Nanobody swaps against a Prevotella DUF4160 protein

A phenylalanine in a short loop, just past a hydrophobic strand, was the most distinctive residue of the site examined here. The target was a DUF4160 domain-containing protein from an unclassified Prevotella, and the binder was a nanobody. All structures were computed, and each change in binding reflects how a structure prediction model rated that variant's interface, with nothing measured.

Target sequence: MPTLFIIFGFRFMFYSNDHTPIHIHVIKDGCEAKYNVEPVELVFNHGFKRHDLSLIESIVLENKEIIIERWHSYFNK

Starting nanobody: QVQLQESGGGLVQAGGSLRLSCAASGTFYSINAMGWYRQAPGKERELVAGITSGGMIVYADSVKGRFTISRDNAKNTVYLQMNSLKPEDTAVYYCAVEDKLPGGPDDYYIYWGQGTQVTVSS

Modelled complex:
Amino acid sequence: MPTLFIIFGFRFMFYSNDHTPIHIHVIKDGCEAKYNVEPVELVFNHGFKRHDLSLIESIVLENKEIIIERWHSYFNK
Amino acid sequence: QVQLQESGGGLVQAGGSLRLSCAASGTFYSINAMGWYRQAPGKERELVAGITSGGMIVYADSVKGRFTISRDNAKNTVYLQMNSLKPEDTAVYYCAVEDKLPGGPDDYYIYWGQGTQVTVSS
């Protein structure tokens, strides 16, 4: 399960599942969230506060195209 | 030893602009990210903007569209262009450098600058 990047403690990674919609997992300090990427949408949140979710969403929106590119590369699609 | 040299703070009228810079020098294992936090009196220190060595970017919602982060990788220098400043942006702004340590996959350390005051008057 590859880590795409880490920024100030937020770890963004793909899990081994390759089903659509395209999605990304975020982990920090025992908290976890999952976002769909097309469109950018919170799927679930375990432990992140609203401020952190706002930062995570901003990161996903700002880096959407790179995340999508890495998804296709990792899953051979 | 690590040094973070910040500049660009000061007093500005609402609607004005400032440009912060922070040059990082010294011995790092592997710089992963650079960025800016801010802290207003009575509030927690919050991430304002960050950029990784690979070019991934984050902004706090409160500054999105008004602030622009950029980085000169050759100089280990991060910049924050702050436009359309509001009194609510008044805070001490801290440069932050996230270094990846060799100990384990999640072993990171954040170096902090001394802070520079930004004051936006109405």
């Amino acid at each position: 399960m590859p880590t795409l990047f880490i920024i100030f403690g937020f770890r963004f990674m793909f899990y081994s599942n390759d089903h659509t919609p395209i999605h990304i997992h975020v982990i920090k300090d025992g908290c976890e969230a999952k976002y769909n990427v097309e469109p950018v949408e919170l799927v679930f949140n375990h432990g992140f506060k609203r401020h952190d979710l706002s930062l995570i969403e901003s990161i996903v929106l700002e880096n959407k195209e790179i995340i999508i590119e890495r998804w296709h590369s990792y899953f051979n699609k | 030893q690590v040094q973070l040299q910040e500049s660009g703070g000061g007093l500005v009228q609402a609607g004005g602009s400032l440009r912060l810079s922070c040059a990082a020098s010294g011995t790092f294992y592997s710089i992963n990210a650079m960025g800016w936090y801010r802290q207003a009196p009575g509030k927690e220190r919050e991430l304002v903007a960050g950029i990784t060595s690979g070019g991934m970017i984050v902004y706090a919602d409160s500054v999105k569209g008004r602030f622009t982060i950029s980085r000169d990788n050759a100089k280990n220098t991060v910049y924050l262009q702050m436009n359309s400043l509001k009194p609510e942006d008044t805070a001490v702004y801290y440069c932050a450098v996230e270094d990846k340590l060799p100990g384990g996959p999640d072993d990171y350390y954040i170096y902090w600058g001394q802070g520079t005051q930004v004051t936006v008057s109405s």

Each step was made on the template, meaning the best design so far, and compared with it. The first template was the starting nanobody, which could not be placed reliably on the target.

Step 1 made Ala33→Trp in the binder's CDR1, replacing a small side chain that had no known partner. Predicted binding was reduced. The placement stayed uncertain, so no contact could explain the loss.

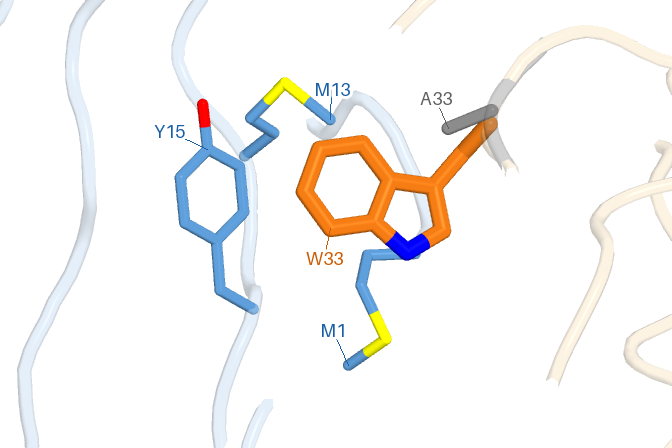
Ala33→Trp, with the old binder laid onto the new pose, the old side chain gray, the new one orange, and target Met1, Met13 and Tyr15 blue. Each close-up shows one of several predicted models, with close polar atoms joined by dashes; the discussion ignores those that don't recur across predictions.

Step 2 put two long, positive side chains into CDR2 with Gly50→Lys and Gly55→Arg. The pair underperformed in silico. No dependable complex emerged, and the effects of the two swaps could not be separated.

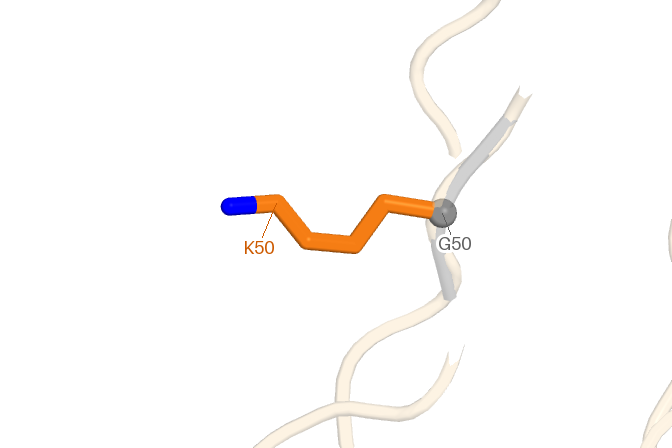
Gly50→Lys, with the old binder laid onto the new pose and no target residue near enough to draw.

In step 3, Gly35→Val added a branched side chain at the end of CDR1. The predicted effect was negative, again without a trustworthy pose to suggest why.

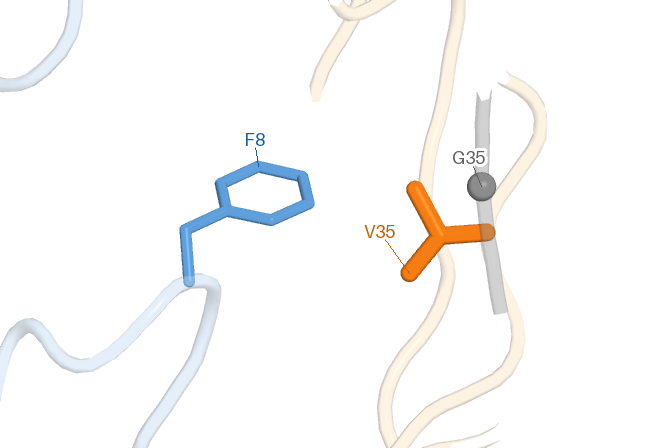
Gly35→Val, shown with target Phe8.

Step 4 tried Gly50→Asn alone, a smaller and neutral alternative to lysine. Predicted affinity was lower. The binding mode remained unresolved, but this time the cost could be assigned to binder position 50.

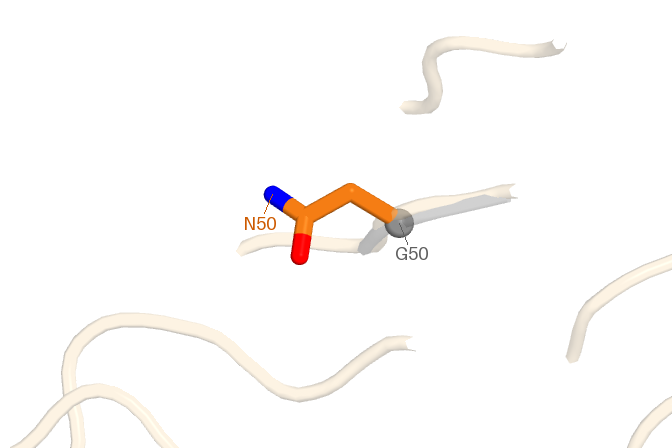
Gly50→Asn, with the old binder overlaid on the new pose and no target residue in drawing range.

Step 5 reversed a charge in CDR3 with Asp106→Arg, where the aspartate had no established contact. Predicted binding was essentially unchanged, and the swap was not kept. The new arginine lay against target Arg11, where repulsion between like charges may have offset any benefit from packing.

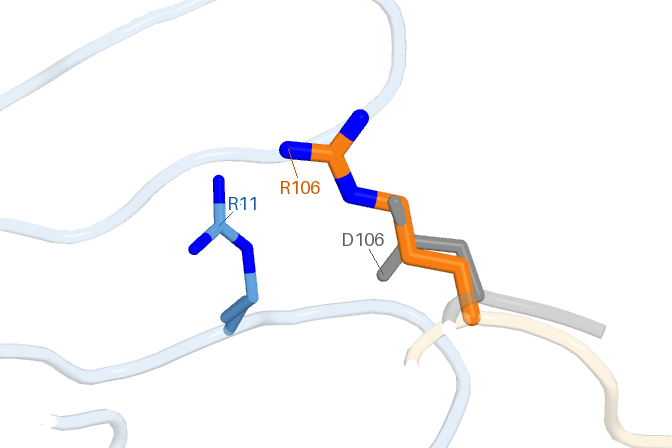
Asp106→Arg, shown with target Arg11.

Step 6 combined Gly35→Trp in CDR1 with Thr52→Val in CDR2, making both positions more hydrophobic. Together they were predicted to impair binding. There was still no reliable interface to interpret, and the starting nanobody remained the template.

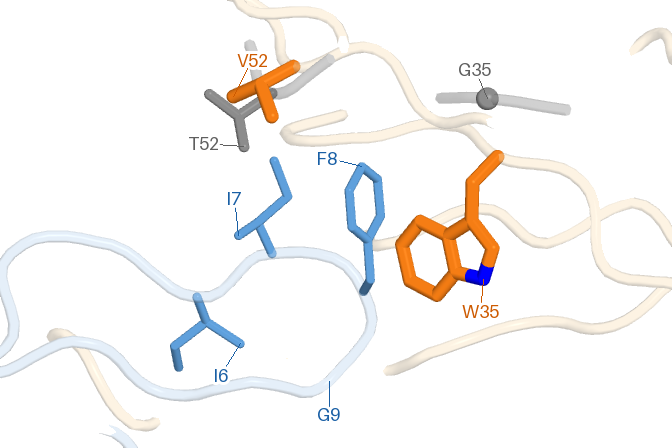
Thr52→Val and Gly35→Trp, shown with target Ile6, Ile7, Phe8 and Gly9.

In step 7, Met56→Phe exchanged a flexible CDR2 side chain, with no assignable contacts, for an aromatic ring. Predicted binding was greatly improved, and this design became the template. The nanobody now had a defined pose, with Phe56 resting against Leu4 and Phe5 of the target's strand and Asn63 and Ile66 of its helical region. A rigid, nonpolar ring probably filled this largely hydrophobic patch better than methionine and helped anchor the binder.

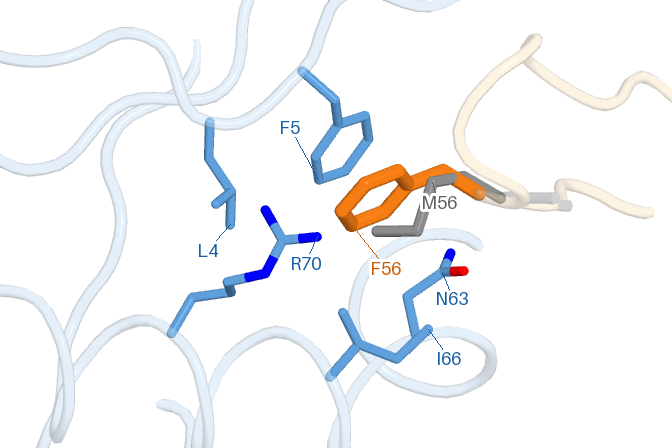
Met56→Phe, shown with target Leu4, Phe5, Asn63, Ile66 and Arg70.

Step 8 paired Gly50→Ala with Pro105→Asn in CDR3. The glycine had only grazed target Ile7 and Phe8, while the proline had leaned on target Arg11. The variant underperformed the template in silico. Ala50 pressed against both hydrophobic residues, but binder Leu47 lost target Phe8, binder Ala33 lost target Ile7, and Asn105 found no lasting partner. New contacts from binder Asp106 and Ile110 to target Ile6 and Phe8, respectively, evidently did not compensate. Either swap could have been responsible.

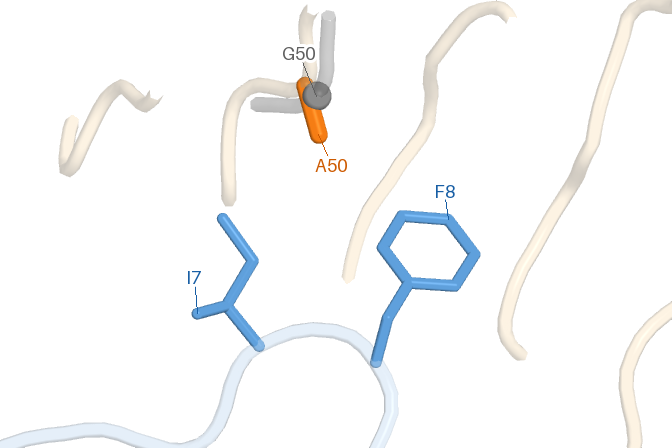
Gly50→Ala, shown with target Ile7 and Phe8.

Step 9 made Val58→Ala in CDR2 and Asp106→Ser in CDR3. The valine had touched target Ile7, Leu55 and Ile59, and the aspartate had just reached target Arg11. Predicted affinity was higher, and both swaps entered the template. Ala58 touched only target Ile59, while Ser106 hydrogen-bonded to target Arg11. Binder Ile110 gained contact with target Phe8, although binder Ala33, Asp61 and Pro105 each gave up an interaction. The smaller residue at 58 may have let the nanobody settle more comfortably against the helix, but this step alone could not divide the credit.

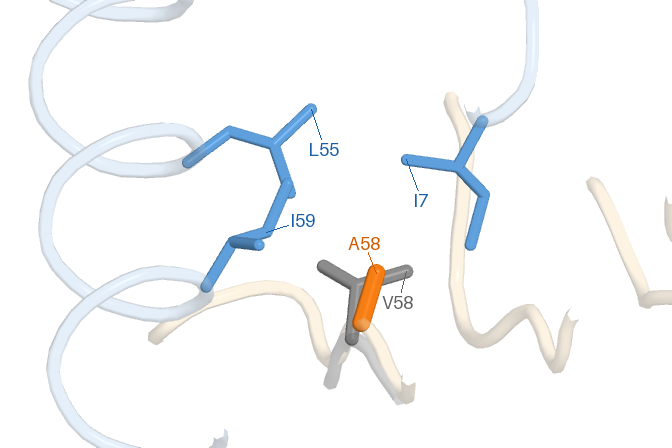
Val58→Ala, shown with target Ile7, Leu55 and Ile59.

In step 10, Tyr108→Ser removed a CDR3 ring that had lain on target Ile6. The predicted effect was about neutral, so the template stood. Ser108 had no stable partner, and binder Ser106 lost its hydrogen bond. However, binder Ala33, Asp61 and Pro105 regained their interactions with target Ile7, Ser54 and Arg11, respectively, which may have balanced the losses.

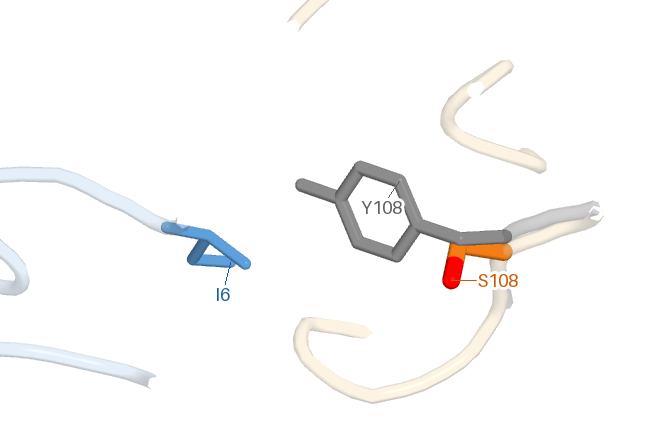
Tyr108→Ser, shown with target Ile6.

Step 11 tested Tyr59→Val in CDR2. The tyrosine had rested against target Glu62 and hydrogen-bonded through its backbone to target Ser58. Predicted binding stayed about level, and the swap was not carried forward. Valine lost the side-chain contact but kept the backbone bond, suggesting that the ring contributed little.

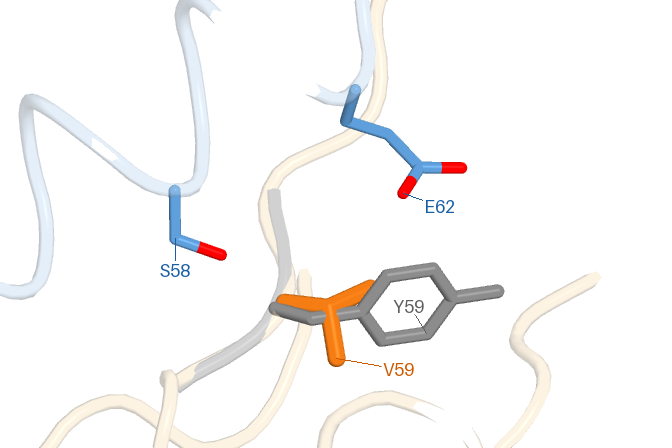
Tyr59→Val, shown with target Ser58 and Glu62.

Step 12 made Asn32→Lys in CDR1, where the asparagine had formed a hydrogen bond to the backbone of target Ile6. This swap was predicted to impair binding. Lysine made no persistent contact, although binder Asp61 picked up a bond to target Ser54. The short amide probably had a reach and geometry suited to the strand's backbone that a long, flexible amine lacked.

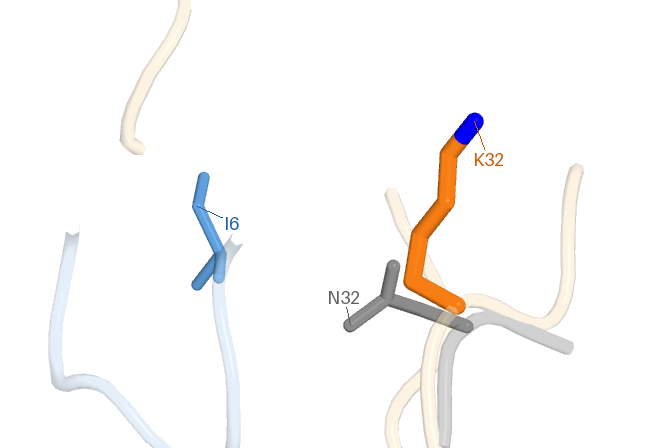
Asn32→Lys, shown with target Ile6.

In step 13, Gly50→Ser gave a small polar side chain to the position that skimmed target Ile7 and Phe8. Predicted affinity was much lower. Serine sat against both residues, and binder Leu47 lost target Phe8, as it had in the Ala50 variant. New hydrogen bonds from binder Asp61 and Lys64 to target Ser54 and Ser58 did not rescue the design. A side chain here probably crowded the target's phenylalanine, and a hydroxyl in such nonpolar surroundings may have added to the cost.

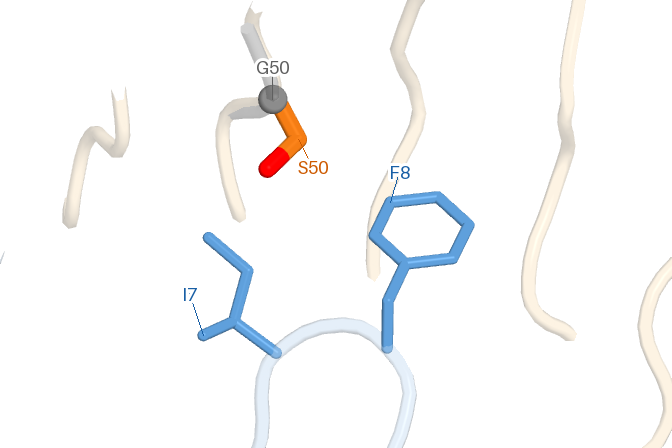
Gly50→Ser, shown with target Ile7 and Phe8.

Step 14 combined Met34→Ile in CDR1 with Phe56→Tyr. The methionine had brushed target Phe8, and the phenylalanine had nestled among target Leu4, Phe5, Asn63 and Ile66. The predicted effect was strongly negative. The nanobody could no longer be placed with confidence. The added hydroxyl may have fitted the patch poorly, or the branched isoleucine may have disturbed CDR1, but neither swap was tested alone.

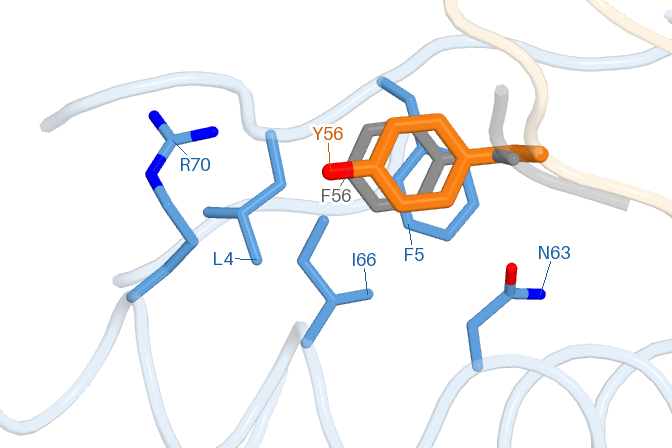
Phe56→Tyr, shown with target Leu4, Phe5, Asn63, Ile66 and Arg70.

Step 15 made Ile51→Glu in CDR2 and Glu98→Trp in CDR3. The isoleucine had scarcely met target Ile7, whereas Glu98 had lain against target Phe8 and hydrogen-bonded to the backbone of that residue and its neighbour Gly9. Predicted binding was sharply reduced. Trp98 still touched target Phe8 but made neither bond, and binder Ala33, Ala96 and Ile110 all lost that ring, despite some gains elsewhere. Glu51 stayed marginal. A disrupted grip on the loop was a plausible cause, though the new charge at 51 could also have unsettled the nanobody.

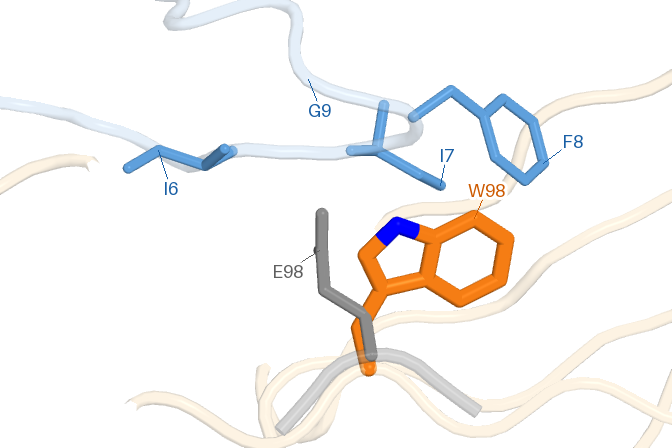
Glu98→Trp, shown with target Ile6, Ile7, Phe8 and Gly9.

Step 16 paired Phe56→His with Tyr59→Lys, changing the ring that bridged the target's strand and helix and the one beside target Glu62. This design underperformed in silico. His56 kept target Phe5 and Ile66 but lost Leu4 and Asn63, while Lys59 retained only the backbone bond to target Ser58. Since position 59 had tolerated valine, the smaller, more polar ring at 56 was the likelier cause, although the lysine could not be cleared.

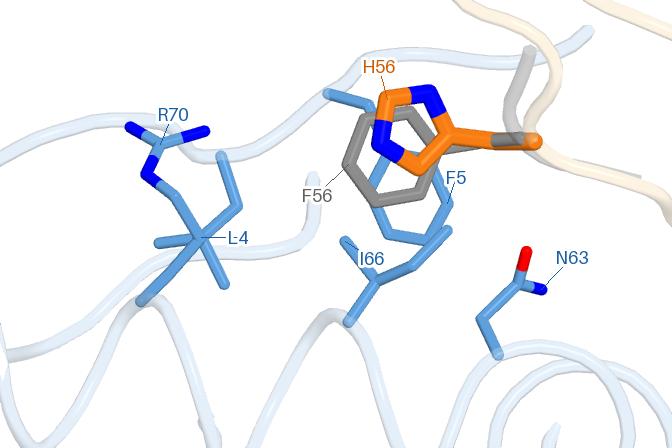
Phe56→His, shown with target Leu4, Phe5, Asn63, Ile66 and Arg70.

In step 17, Ser106→Asp restored the original residue where serine had hydrogen-bonded to target Arg11. Predicted affinity hardly moved, and the template kept its serine. Aspartate formed a salt bridge with the same arginine, apparently an equivalent interaction. Because this variant retained Ala58, it pointed to Val58→Ala as the useful swap in step 9.

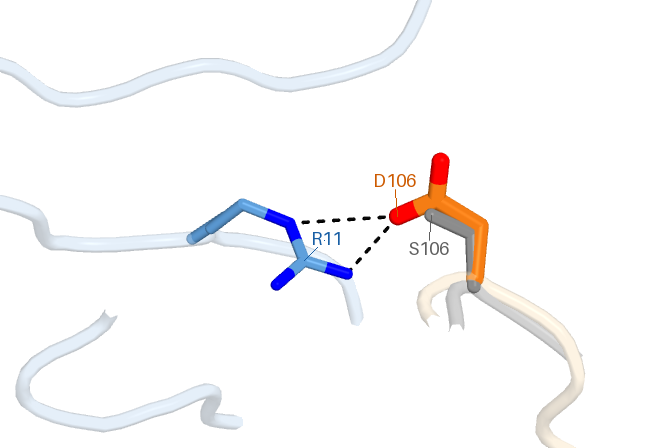
Ser106→Asp, shown with target Arg11.

Step 18 made two conservative CDR2 swaps, Thr52→Ser and Ile57→Leu. The threonine had rested on target Ile7, and the isoleucine had touched target Glu62 while its backbone bonded to target Asn63. Predicted binding was about the same, and neither was adopted. Leu57 preserved both interactions, while Ser52 only skimmed target Ile6 and Ile7. New hydrogen bonds from binder Lys64 to target Ser58 may have made up the difference.

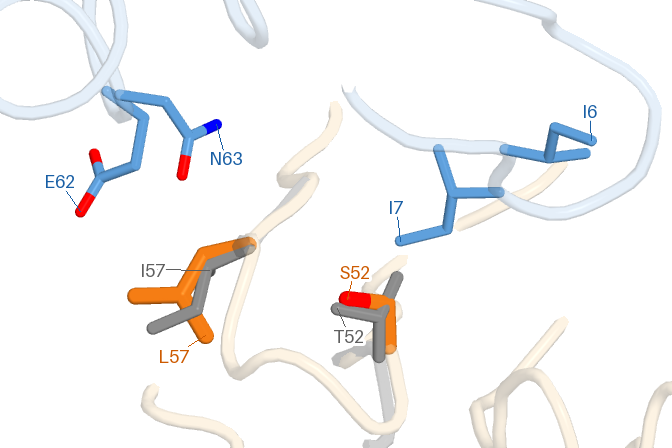
Ile57→Leu and Thr52→Ser, shown with target Ile6, Ile7, Glu62 and Asn63.

The best design overall came from step 9 and carried Met56→Phe, Val58→Ala and Asp106→Ser. It far outperformed the starting nanobody in silico, and its interface was predicted with confidence.

Final nanobody: QVQLQESGGGLVQAGGSLRLSCAASGTFYSINAMGWYRQAPGKERELVAGITSGGFIAYADSVKGRFTISRDNAKNTVYLQMNSLKPEDTAVYYCAVEDKLPGGPSDYYIYWGQGTQVTVSS

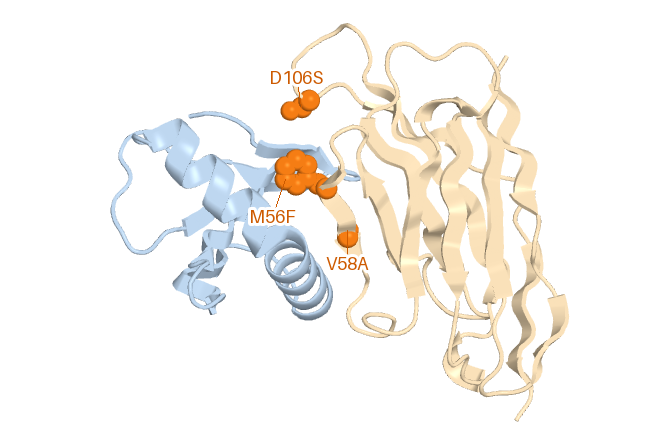
The whole final complex, with the target pale blue, the binder pale orange and the side chains that differ from the start as orange spheres.

The predictions favored, above all, a nonpolar aromatic ring at binder position 56, spanning target Leu4, Phe5, Asn63 and Ile66. They also favored a small alanine at binder position 58, against target Ile59. In the preferred model, target Phe8 was surrounded by binder Ala33, Tyr37, Leu47, Ala96, Glu98 and Ile110, with Gly50 apparently leaving it room. Polar side chains held the adjoining target backbone, binder Asn32 at target Ile6 and binder Glu98 at target Phe8 and Gly9. Binder positions 52, 57, 59, 106 and 108 were more forgiving, with 57 and 59 making their hydrogen bonds through the main chain.

The predictions argued against adding a side chain at binder position 50, since every variant that did so fared worse, and against lysine at 32. Tyrosine or histidine at 56, glutamate at 51 and tryptophan at 98 also looked worth avoiding, though each was seen only alongside another swap. Extra bulk at 33 and 35 was disfavored too, but was tried only before the nanobody had a reliable pose.